# Mutating a nanobody against a PqqD family protein

The target was a coenzyme PQQ synthesis D family protein from Comamonadaceae, possibly a single domain of it.

Target sequence: MQVRCRCQRPLELALHVFEDGVAVFDERDGSLHALNPIAGEALGHLICNTALSDLELLRLILVEEPIESELEQVRVLLNELVSLGFAEYTTT

Starting nanobody, numbered sequentially along the chain: QVQLVESGGGLVQAGGSLRLSCAASGFSFEFFTTAWYRQAPGKEREWVAAISSILGTIKYADSVKGRFTISRDNAKNTVYLQMNSLKPEDTAVYYCYVKFFGEYWGQGTQVTVSA

The two are predicted to dock like this:
């Protein structure tokens, strides 16, 4: 069973991209969150897609074939997005 | 607004060296996957080298390993491609490329390697 991740509330999050980061405005409660650029890019892909595995997400971010250390790092990013309440894991 | 400006192309004899530069505005290279591609006459555009946004990992196409070096100067927001031991088959238009919530390409710089 492949584990995938999706954005919890894609229509309620507004991303604002700056030179060195991403701000996320959560329309549900009016909160503002700062993400580092790679976490913001990952969230952007989750908003634009229904669900992504770690490998699928990396292939959207990278221009070359991912290596295992990059897969490990993206899993850390996904866990952080889940802990912030922007993303959730799914088994479908 | 994202802009990529390449420079450093030219005519060089086989065995020579060139250094390509790509200066950016509207984003910081440090945080996003950047790459060099090339397109030779009559061929498809092909990947040459990349600096990954994940961990900053550097990767090369097999055809250029050991001869080309990609690097980045974050203070100048510039990516470089140092090309050594150039061969006539390296003749191409070289493109700077970045993934920044989409794909962005420079206009290209011609590299011509004469026998």
């Amino acid at each position: 069973m492949q584990v995938r991740c999706r954005c919890q509330r894609p229509l309620e999050l507004a991303l604002h991209v700056f030179e060195d980061g991403v701000a996320v405005f959560d329309e549900r409660d009016g909160s503002l969150h700062a993400l580092n650029p790679i976490a913001g890019e990952a969230l952007g892909h989750l908003i634009c897609n229904t669900a992504l595995s770690d490998l699928e997400l990396l292939r959207l971010i990278l221009v070359e074939e991912p290596i295992e250390s990059e897969l490990e790092q993206v899993r850390v990013l996904l866990n952080e997005l889940v802990s912030l309440g922007f993303a959730e894991y799914t088994t479908t | 607004q994202v802009q990529l400006v390449e420079s450093g192309g030219g005519l060089v004899q086989a065995g020579g060296s060139l250094r390509l530069s790509c200066a950016a505005s509207g984003f910081s290279f440090e945080f996003f996957t950047t790459a060099w591609y090339r397109q030779a006459p009559g061929k498809e555009r092909e990947w040459v080298a990349a600096i990954s946004s994940i961990l900053g990992t550097i990767k090369y196409a097999d055809s250029v390993k050991g001869r080309f070096t990609i690097s980045r100067d974050n203070a100048k927001n510039t990516v470089y491609l140092q090309m050594n031991s150039l061969k006539p088959e390296d003749t191409a238009v070289y493109y700077c490329y970045v993934k920044f919530f989409g794909e962005y390409w420079g206009q290209g710089t011609q590299v011509t390697v004469s026998a």

Nothing here was measured: all structures and outcomes are computed predictions.

## 1. p.Ile54Phe/p.Thr57Tyr

The first candidate made the binder's Ile54 and Thr57, both in CDR2, aromatic. Neither had known contacts, because the starting design could not be placed reliably on the target. The pair was predicted to render the binder less potent. The larger side chains brought no dependable pose, and the start remained the working design.

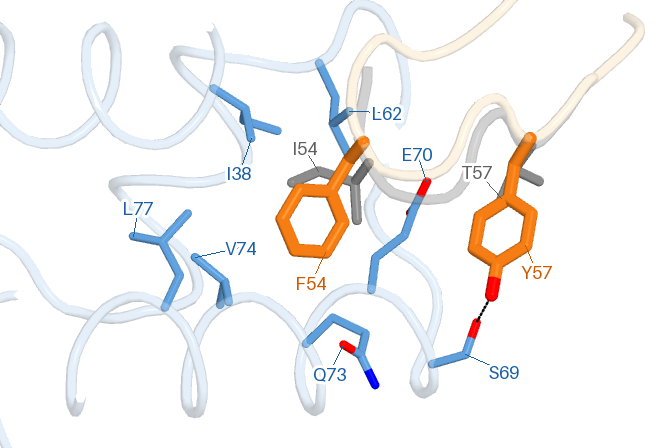
The p.Ile54Phe/p.Thr57Tyr sites near target Leu62, Glu70 and Gln73, with old side chains gray, new ones orange and target residues blue. Dashes in these pictures mark polar contacts in a single prediction; a bond that most other predictions lack is treated as absent in the text.

## 2. p.Ile54Thr

The same CDR2 isoleucine, still without assigned partners, became a smaller, polar threonine. This binder was expected to engage the target less tightly than the working design. Its placement stayed uncertain, so contacts could not explain the loss.

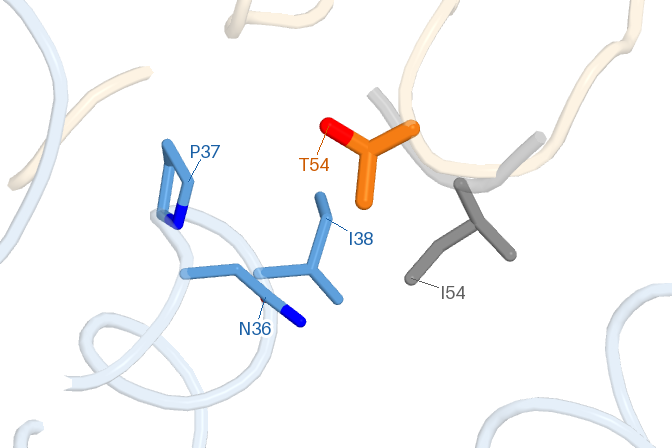
The p.Ile54Thr site near target Asn36, Pro37 and Ile38, with the old binder overlaid on the new pose.

## 3. p.Ser53Gly

Binder Ser53, in CDR2 and with no established contacts, lost its side chain. Predicted binding suffered. Glycine allows a loop more conformations, which can make it costlier to order, but no reliable complex emerged to support that explanation.

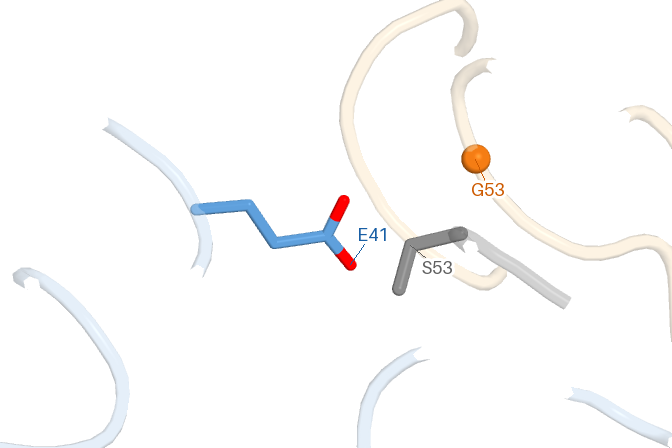
The p.Ser53Gly site near target Glu41, with the old binder overlaid on the new pose.

## 4. p.Tyr97Trp

In CDR3, binder Tyr97, whose partners were likewise unknown, became tryptophan. The computed call was worse. The broader ring did not settle the nanobody onto any site.

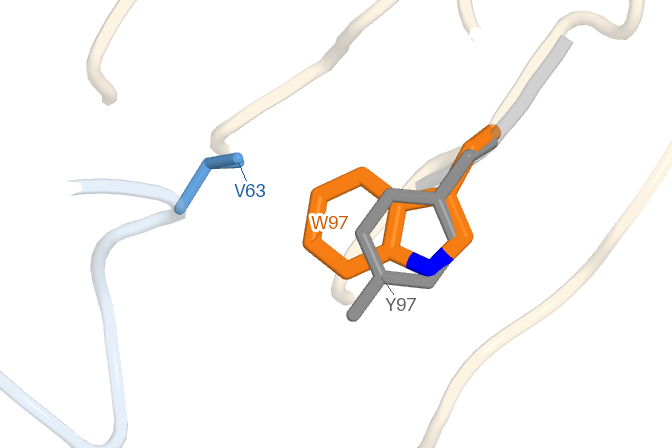
The p.Tyr97Trp site beside target Val63.

## 5. p.Lys59Asp

This mutation reversed the charge of binder Lys59, a CDR2 residue with no defined contacts. It made the binder less potent in the prediction. The pose remained unresolved, although an added negative charge might have been unwelcome on a target that was acidic overall.

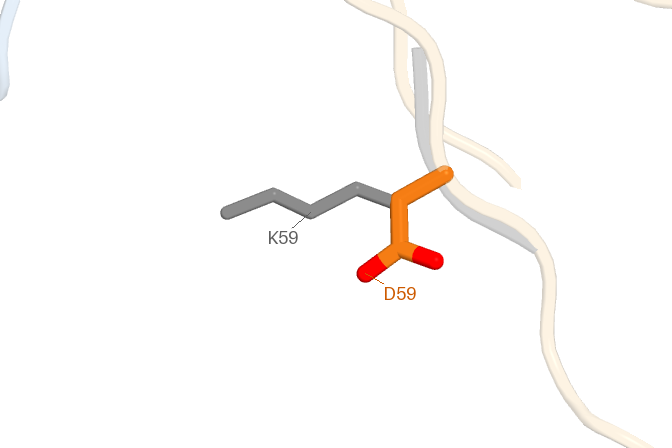
The p.Lys59Asp site, with the old binder overlaid on the new pose and no target residue close enough to draw.

## 6. p.Lys99Ile

Binder Lys99 in CDR3, also without known partners, became a branched, hydrophobic isoleucine. The candidate was predicted to hold the target less tightly than the working design. It gave no trustworthy pose from which to read a cause.

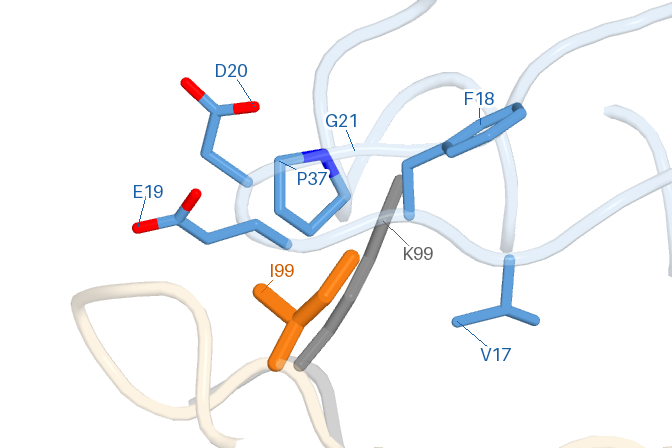
The p.Lys99Ile site near target Val17, Glu19 and Pro37, with the old binder overlaid on the new pose.

## 7. p.Ser52Phe/p.Lys99Ile

The same CDR3 mutation was paired with phenylalanine at binder Ser52 in CDR2. Neither original residue had established contacts. Modelled binding again suffered. The added ring did not rescue p.Lys99Ile, and the complex stayed ill defined.

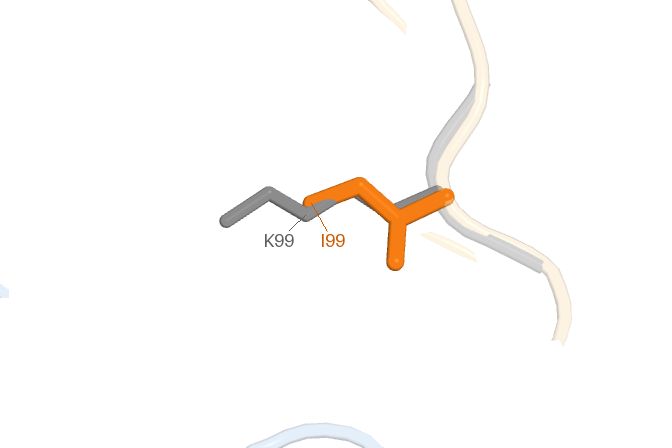
The p.Lys99Ile site, with the old binder overlaid on the new pose and no target residue near enough to show.

## 8. p.Ser53Thr/p.Lys59Phe

Within CDR2, binder Ser53 gained a methyl group and Lys59 traded its charge for a ring, neither having had assigned partners. The predicted verdict was worse. With two mutations and no credible pose, the loss could not be traced to either.

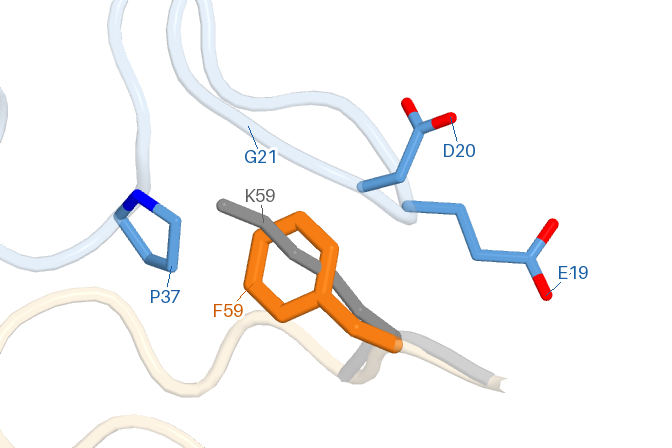
The p.Lys59Phe site near target Glu19, Asp20 and Pro37, with the old binder overlaid on the new pose.

## 9. p.Thr33Ile/p.Leu55Tyr

Binder Thr33 in CDR1 became isoleucine, and Leu55 in CDR2 became tyrosine. Their original contacts were unknown. Together the mutations were predicted to render the binder less potent. Extra bulk again failed to define an interface, and the starting sequence stayed in place.

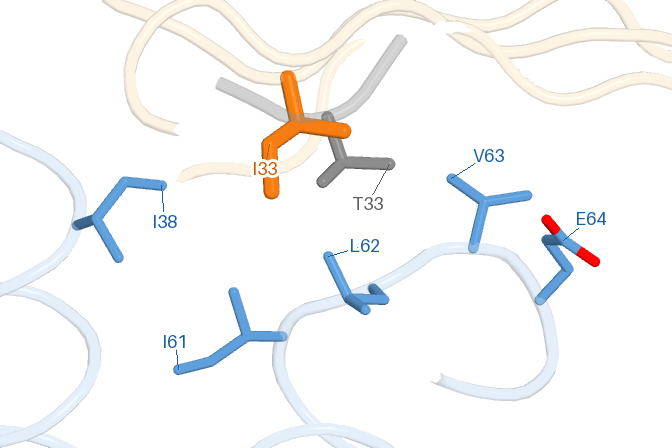
The p.Thr33Ile site near target Ile38, Leu62 and Val63.

## 10. p.Thr33Glu

Binder Thr33, with no identified partners, now became a longer, negatively charged glutamate. This candidate was predicted to engage the target far more tightly, and it became the working design.

A credible pose appeared, with Glu33 lying against target Ile38 and Leu62. As the only mutation, it earned the credit. An acid beside hydrophobic residues may seem odd, but glutamate's methylene groups can pack while its carboxylate reaches toward water or backbone. That combination probably suited the site better than a short threonine.

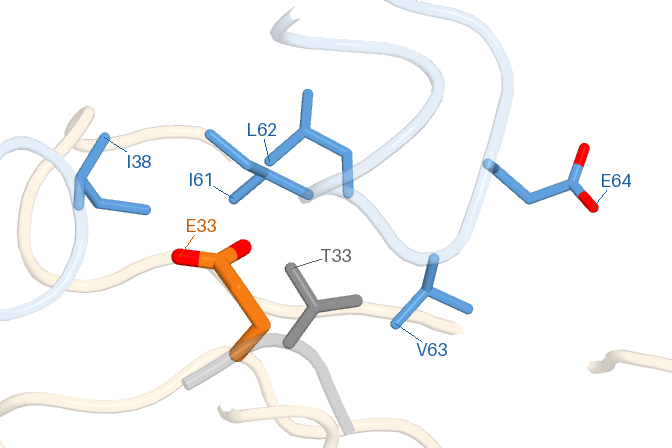
The p.Thr33Glu site among target Ile38, Leu62 and Val63.

## 11. p.Leu55Ile/p.Phe101Thr

This candidate changed binder Leu55 in CDR2 to isoleucine and Phe101 in CDR3 to threonine. Leu55 had rested on target Leu62, Glu70 and Gln73, with a hydrogen bond from its backbone to Gln73. Phe101 had covered target Val17, Val22 and Glu41, its backbone bonding to Glu41.

Predicted binding suffered badly. The pose was no longer reliable, and the pair was dropped. Threonine probably could not cover the two strand valines as a ring did, though isoleucine's earlier branching may also have disturbed CDR2.

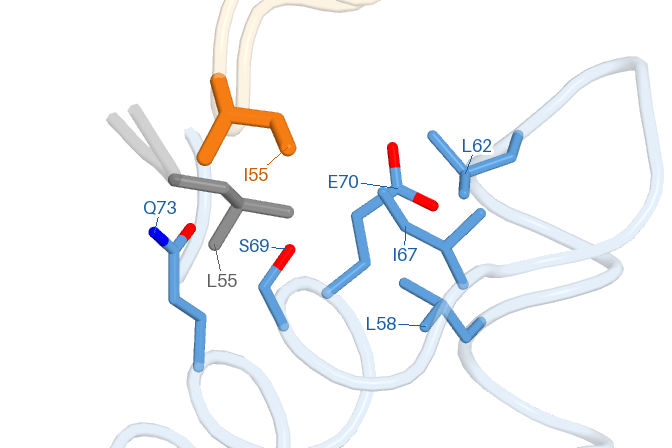
The p.Leu55Ile site near target Leu62, Glu70 and Gln73.

## 12. p.Phe32Lys/p.Thr57Gln

Binder Phe32 in CDR1 became lysine, and Thr57 in CDR2 became glutamine. Phe32 had touched target Glu19 and Pro37, while Thr57 had packed against target Ile67 and Glu70 and hydrogen-bonded to the latter. The computed call was better, and both mutations were carried forward.

Lys32 donated a hydrogen bond to the backbone of target Glu19. Gln57 kept threonine's packing partners but bonded to target Ser69 instead. Elsewhere, binder Ser52 gained a hydrogen bond to target Glu70, and binder Ile54 settled against target Leu58 and Glu70. Binder Phe31 lost touch with target Asp20, as did binder Ala35 and Tyr37 with target Val63. Lysine plausibly suited the acidic loop better than a ring, but neither mutation was tested alone.

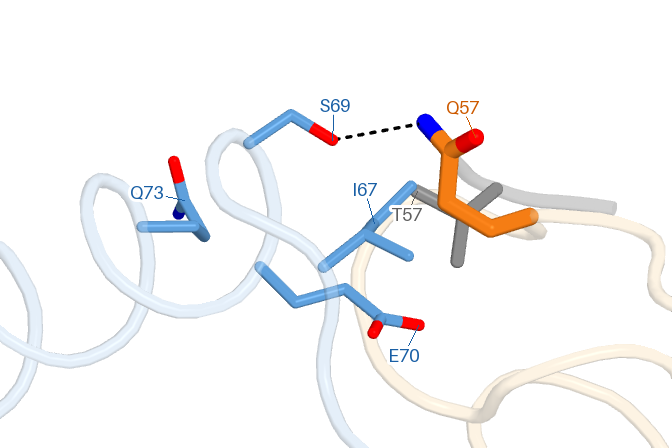
The p.Thr57Gln site beside target Ile67, Ser69 and Glu70.

## 13. p.Ser28Gly/p.Ile58Lys

Binder Ser28 in CDR1, which had only grazed target Glu19, became glycine. Binder Ile58 in CDR2, which had no persistent target contact, became lysine. The pair was predicted to render the binder more potent and entered the working design.

The Gly28 backbone hydrogen-bonded to target Asp20, while Lys58 found no lasting partner. Binder Lys32 gained a salt bridge to Asp20, and binder Phe27 and Phe31 met target Glu19 and Asn36, respectively. In CDR3, Phe100 lost contact with target Glu41, and Phe101 with target Leu15. Glycine may have let CDR1 fit the acidic loop more closely, although Lys58 could have helped through overall charge.

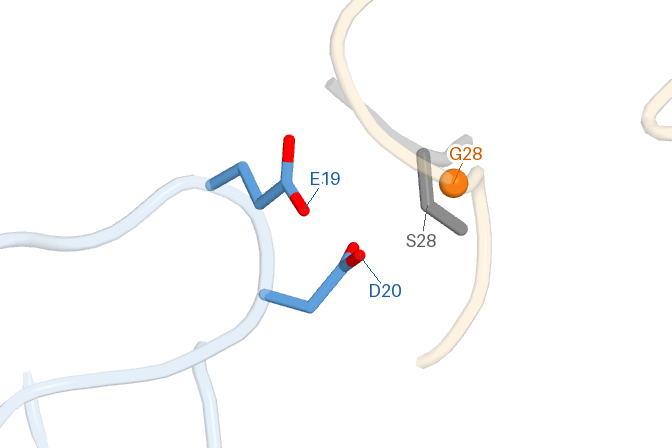
The p.Ser28Gly site beside target Glu19 and Asp20.

## 14. p.Glu33Ser/p.Tyr97Trp

Binder Glu33 in CDR1 became serine, and Tyr97 in CDR3 became tryptophan. By now Glu33 packed against target Leu62 and Val63 and hydrogen-bonded to the Val63 backbone. Tyr97 also leaned on Val63.

This binder was expected to engage the target far less tightly than the working design. It had no dependable pose and was discarded. Serine, like threonine and isoleucine before it, probably lacked glutamate's combination of reach and a polar tip. However, p.Tyr97Trp had been unfavorable alone in candidate 4 and may have shared the blame.

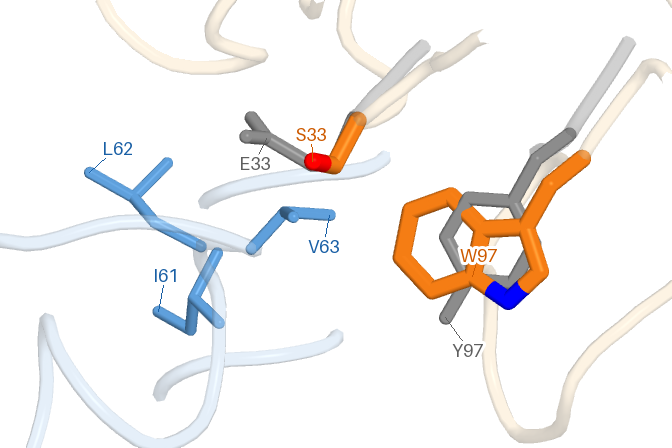
The p.Glu33Ser/p.Tyr97Trp sites near target Ile61, Leu62 and Val63.

## 15. p.Gly26Ser/p.Lys99Arg

Binder Gly26 in CDR1, in glancing contact with target Glu19, became serine. Binder Lys99 in CDR3, which had bonded to the backbone of target Leu60 and lain along Ile61, became arginine. Modelled binding fell sharply, and the mutations were not kept.

No reliable pose survived. Arginine preserved the charge, but its broad tip may have fitted the backbone site poorly. Alternatively, serine may have restricted a CDR1 turn that needed glycine.

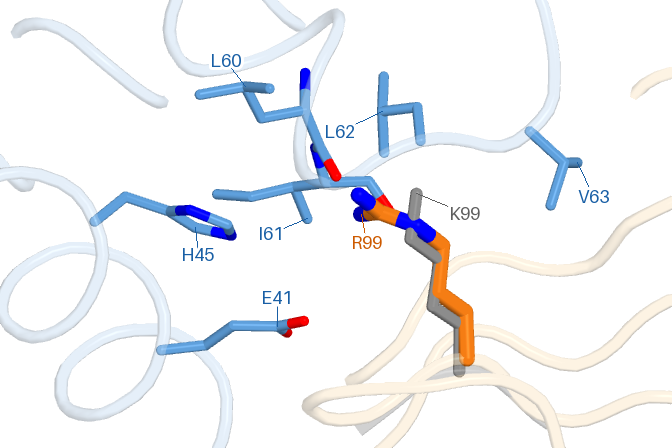
The p.Lys99Arg site near target Leu60 and Ile61, with the variant overlaid on the earlier pose.

## 16. p.Lys32Ile/p.Phe100Val

Binder Lys32 in CDR1 became isoleucine, and Phe100 in CDR3 became valine. Lys32 had bonded to the target's Glu19 backbone, paired with Asp20 and touched Pro37. Phe100 had spanned target Val17 and Pro37.

The predicted verdict was far worse, so the working design stood. The candidate's placement became uncertain. Isoleucine could supply neither of lysine's polar interactions, and valine offered less surface than phenylalanine, so either could have contributed.

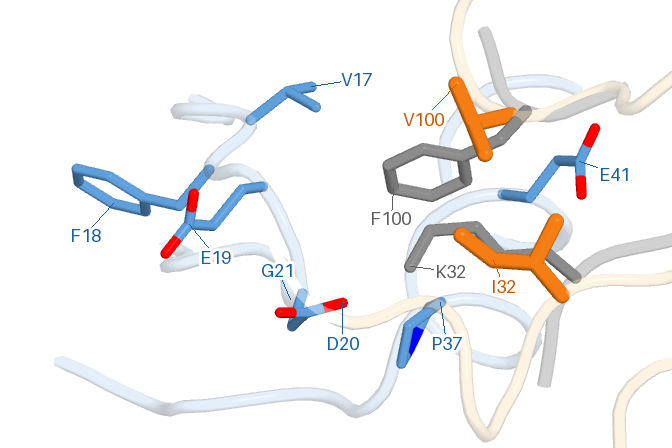
The p.Lys32Ile/p.Phe100Val sites near target Val17, Glu19, Asp20 and Pro37, with the variant overlaid on the earlier pose.

## 17. p.Phe27Glu/p.Ala35Met

In CDR1, binder Phe27, which had packed against target Glu19, became glutamate. Binder Ala35, which had just brushed target Val63, became methionine. The pair was predicted to render the binder much less potent and was rejected.

The complex again lost its definition. Glu27 may have been repelled by target Glu19 and Asp20, or Met35 may have crowded its neighbors.

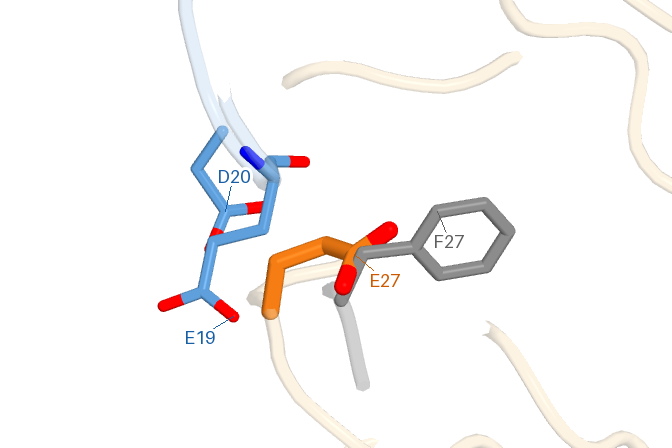
The p.Phe27Glu site beside target Glu19 and Asp20, with the variant overlaid on the earlier pose.

## What the target favored

The best design was candidate 13, carrying p.Ser28Gly/p.Phe32Lys/p.Thr33Glu/p.Thr57Gln/p.Ile58Lys. It was predicted to bind far better than the start, with moderate confidence in its interface.

Final sequence: QVQLVESGGGLVQAGGSLRLSCAASGFGFEFKETAWYRQAPGKEREWVAAISSILGQKKYADSVKGRFTISRDNAKNTVYLQMNSLKPEDTAVYYCYVKFFGEYWGQGTQVTVSA

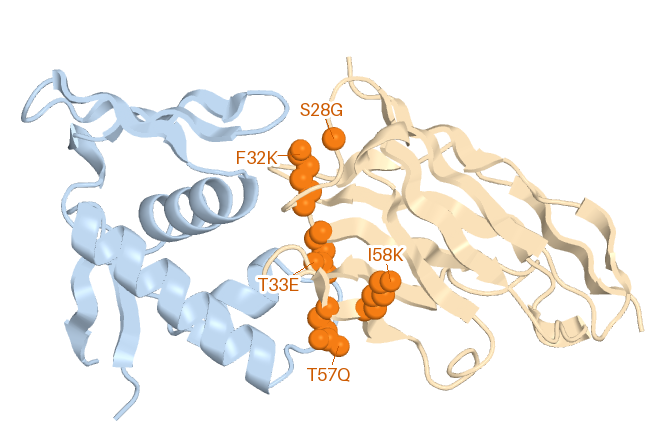
The whole final complex, with the target pale blue, the binder pale orange and side chains that differ from the start as orange spheres.

The predictions most clearly favored glutamate at binder position 33, packing along target Leu62 and Val63 and bonding to the backbone there. It was the only improvement isolated by a single mutation. Nearby, binder Tyr97 covered target Val63, framework Trp47 met target Glu64, and binder Lys99 reached the target's Leu60 backbone.

At the target's acidic Glu19–Asp20 loop, the favored design offered a positive Lys32, the backbone of Gly28 and packing from Phe27. Its other aromatic rings covered largely hydrophobic ground: Phe31 on target Pro37 and Ile38, Phe100 on Val17 and Pro37, and Phe101 on Val17 and Val22.

In CDR2, the aliphatic Ile54 and Leu55 lay against the target helix bearing Gln73, with Ile54 also reaching target Ile38 and Leu58. Binder Gln57 rested on target Ile67, while binder Ser52 and Lys59 gave target Glu70 a hydrogen bond and a salt bridge.

Although much of the evidence came from paired mutations, the predictions argued against shortening Glu33, shrinking the CDR3 phenylalanines, replacing Lys32, Lys59 or Lys99, or putting an acid beside target Glu19 and Asp20. They favored keeping the existing hydrophobic packing and meeting the target's acids and exposed backbone with polar groups of suitable reach.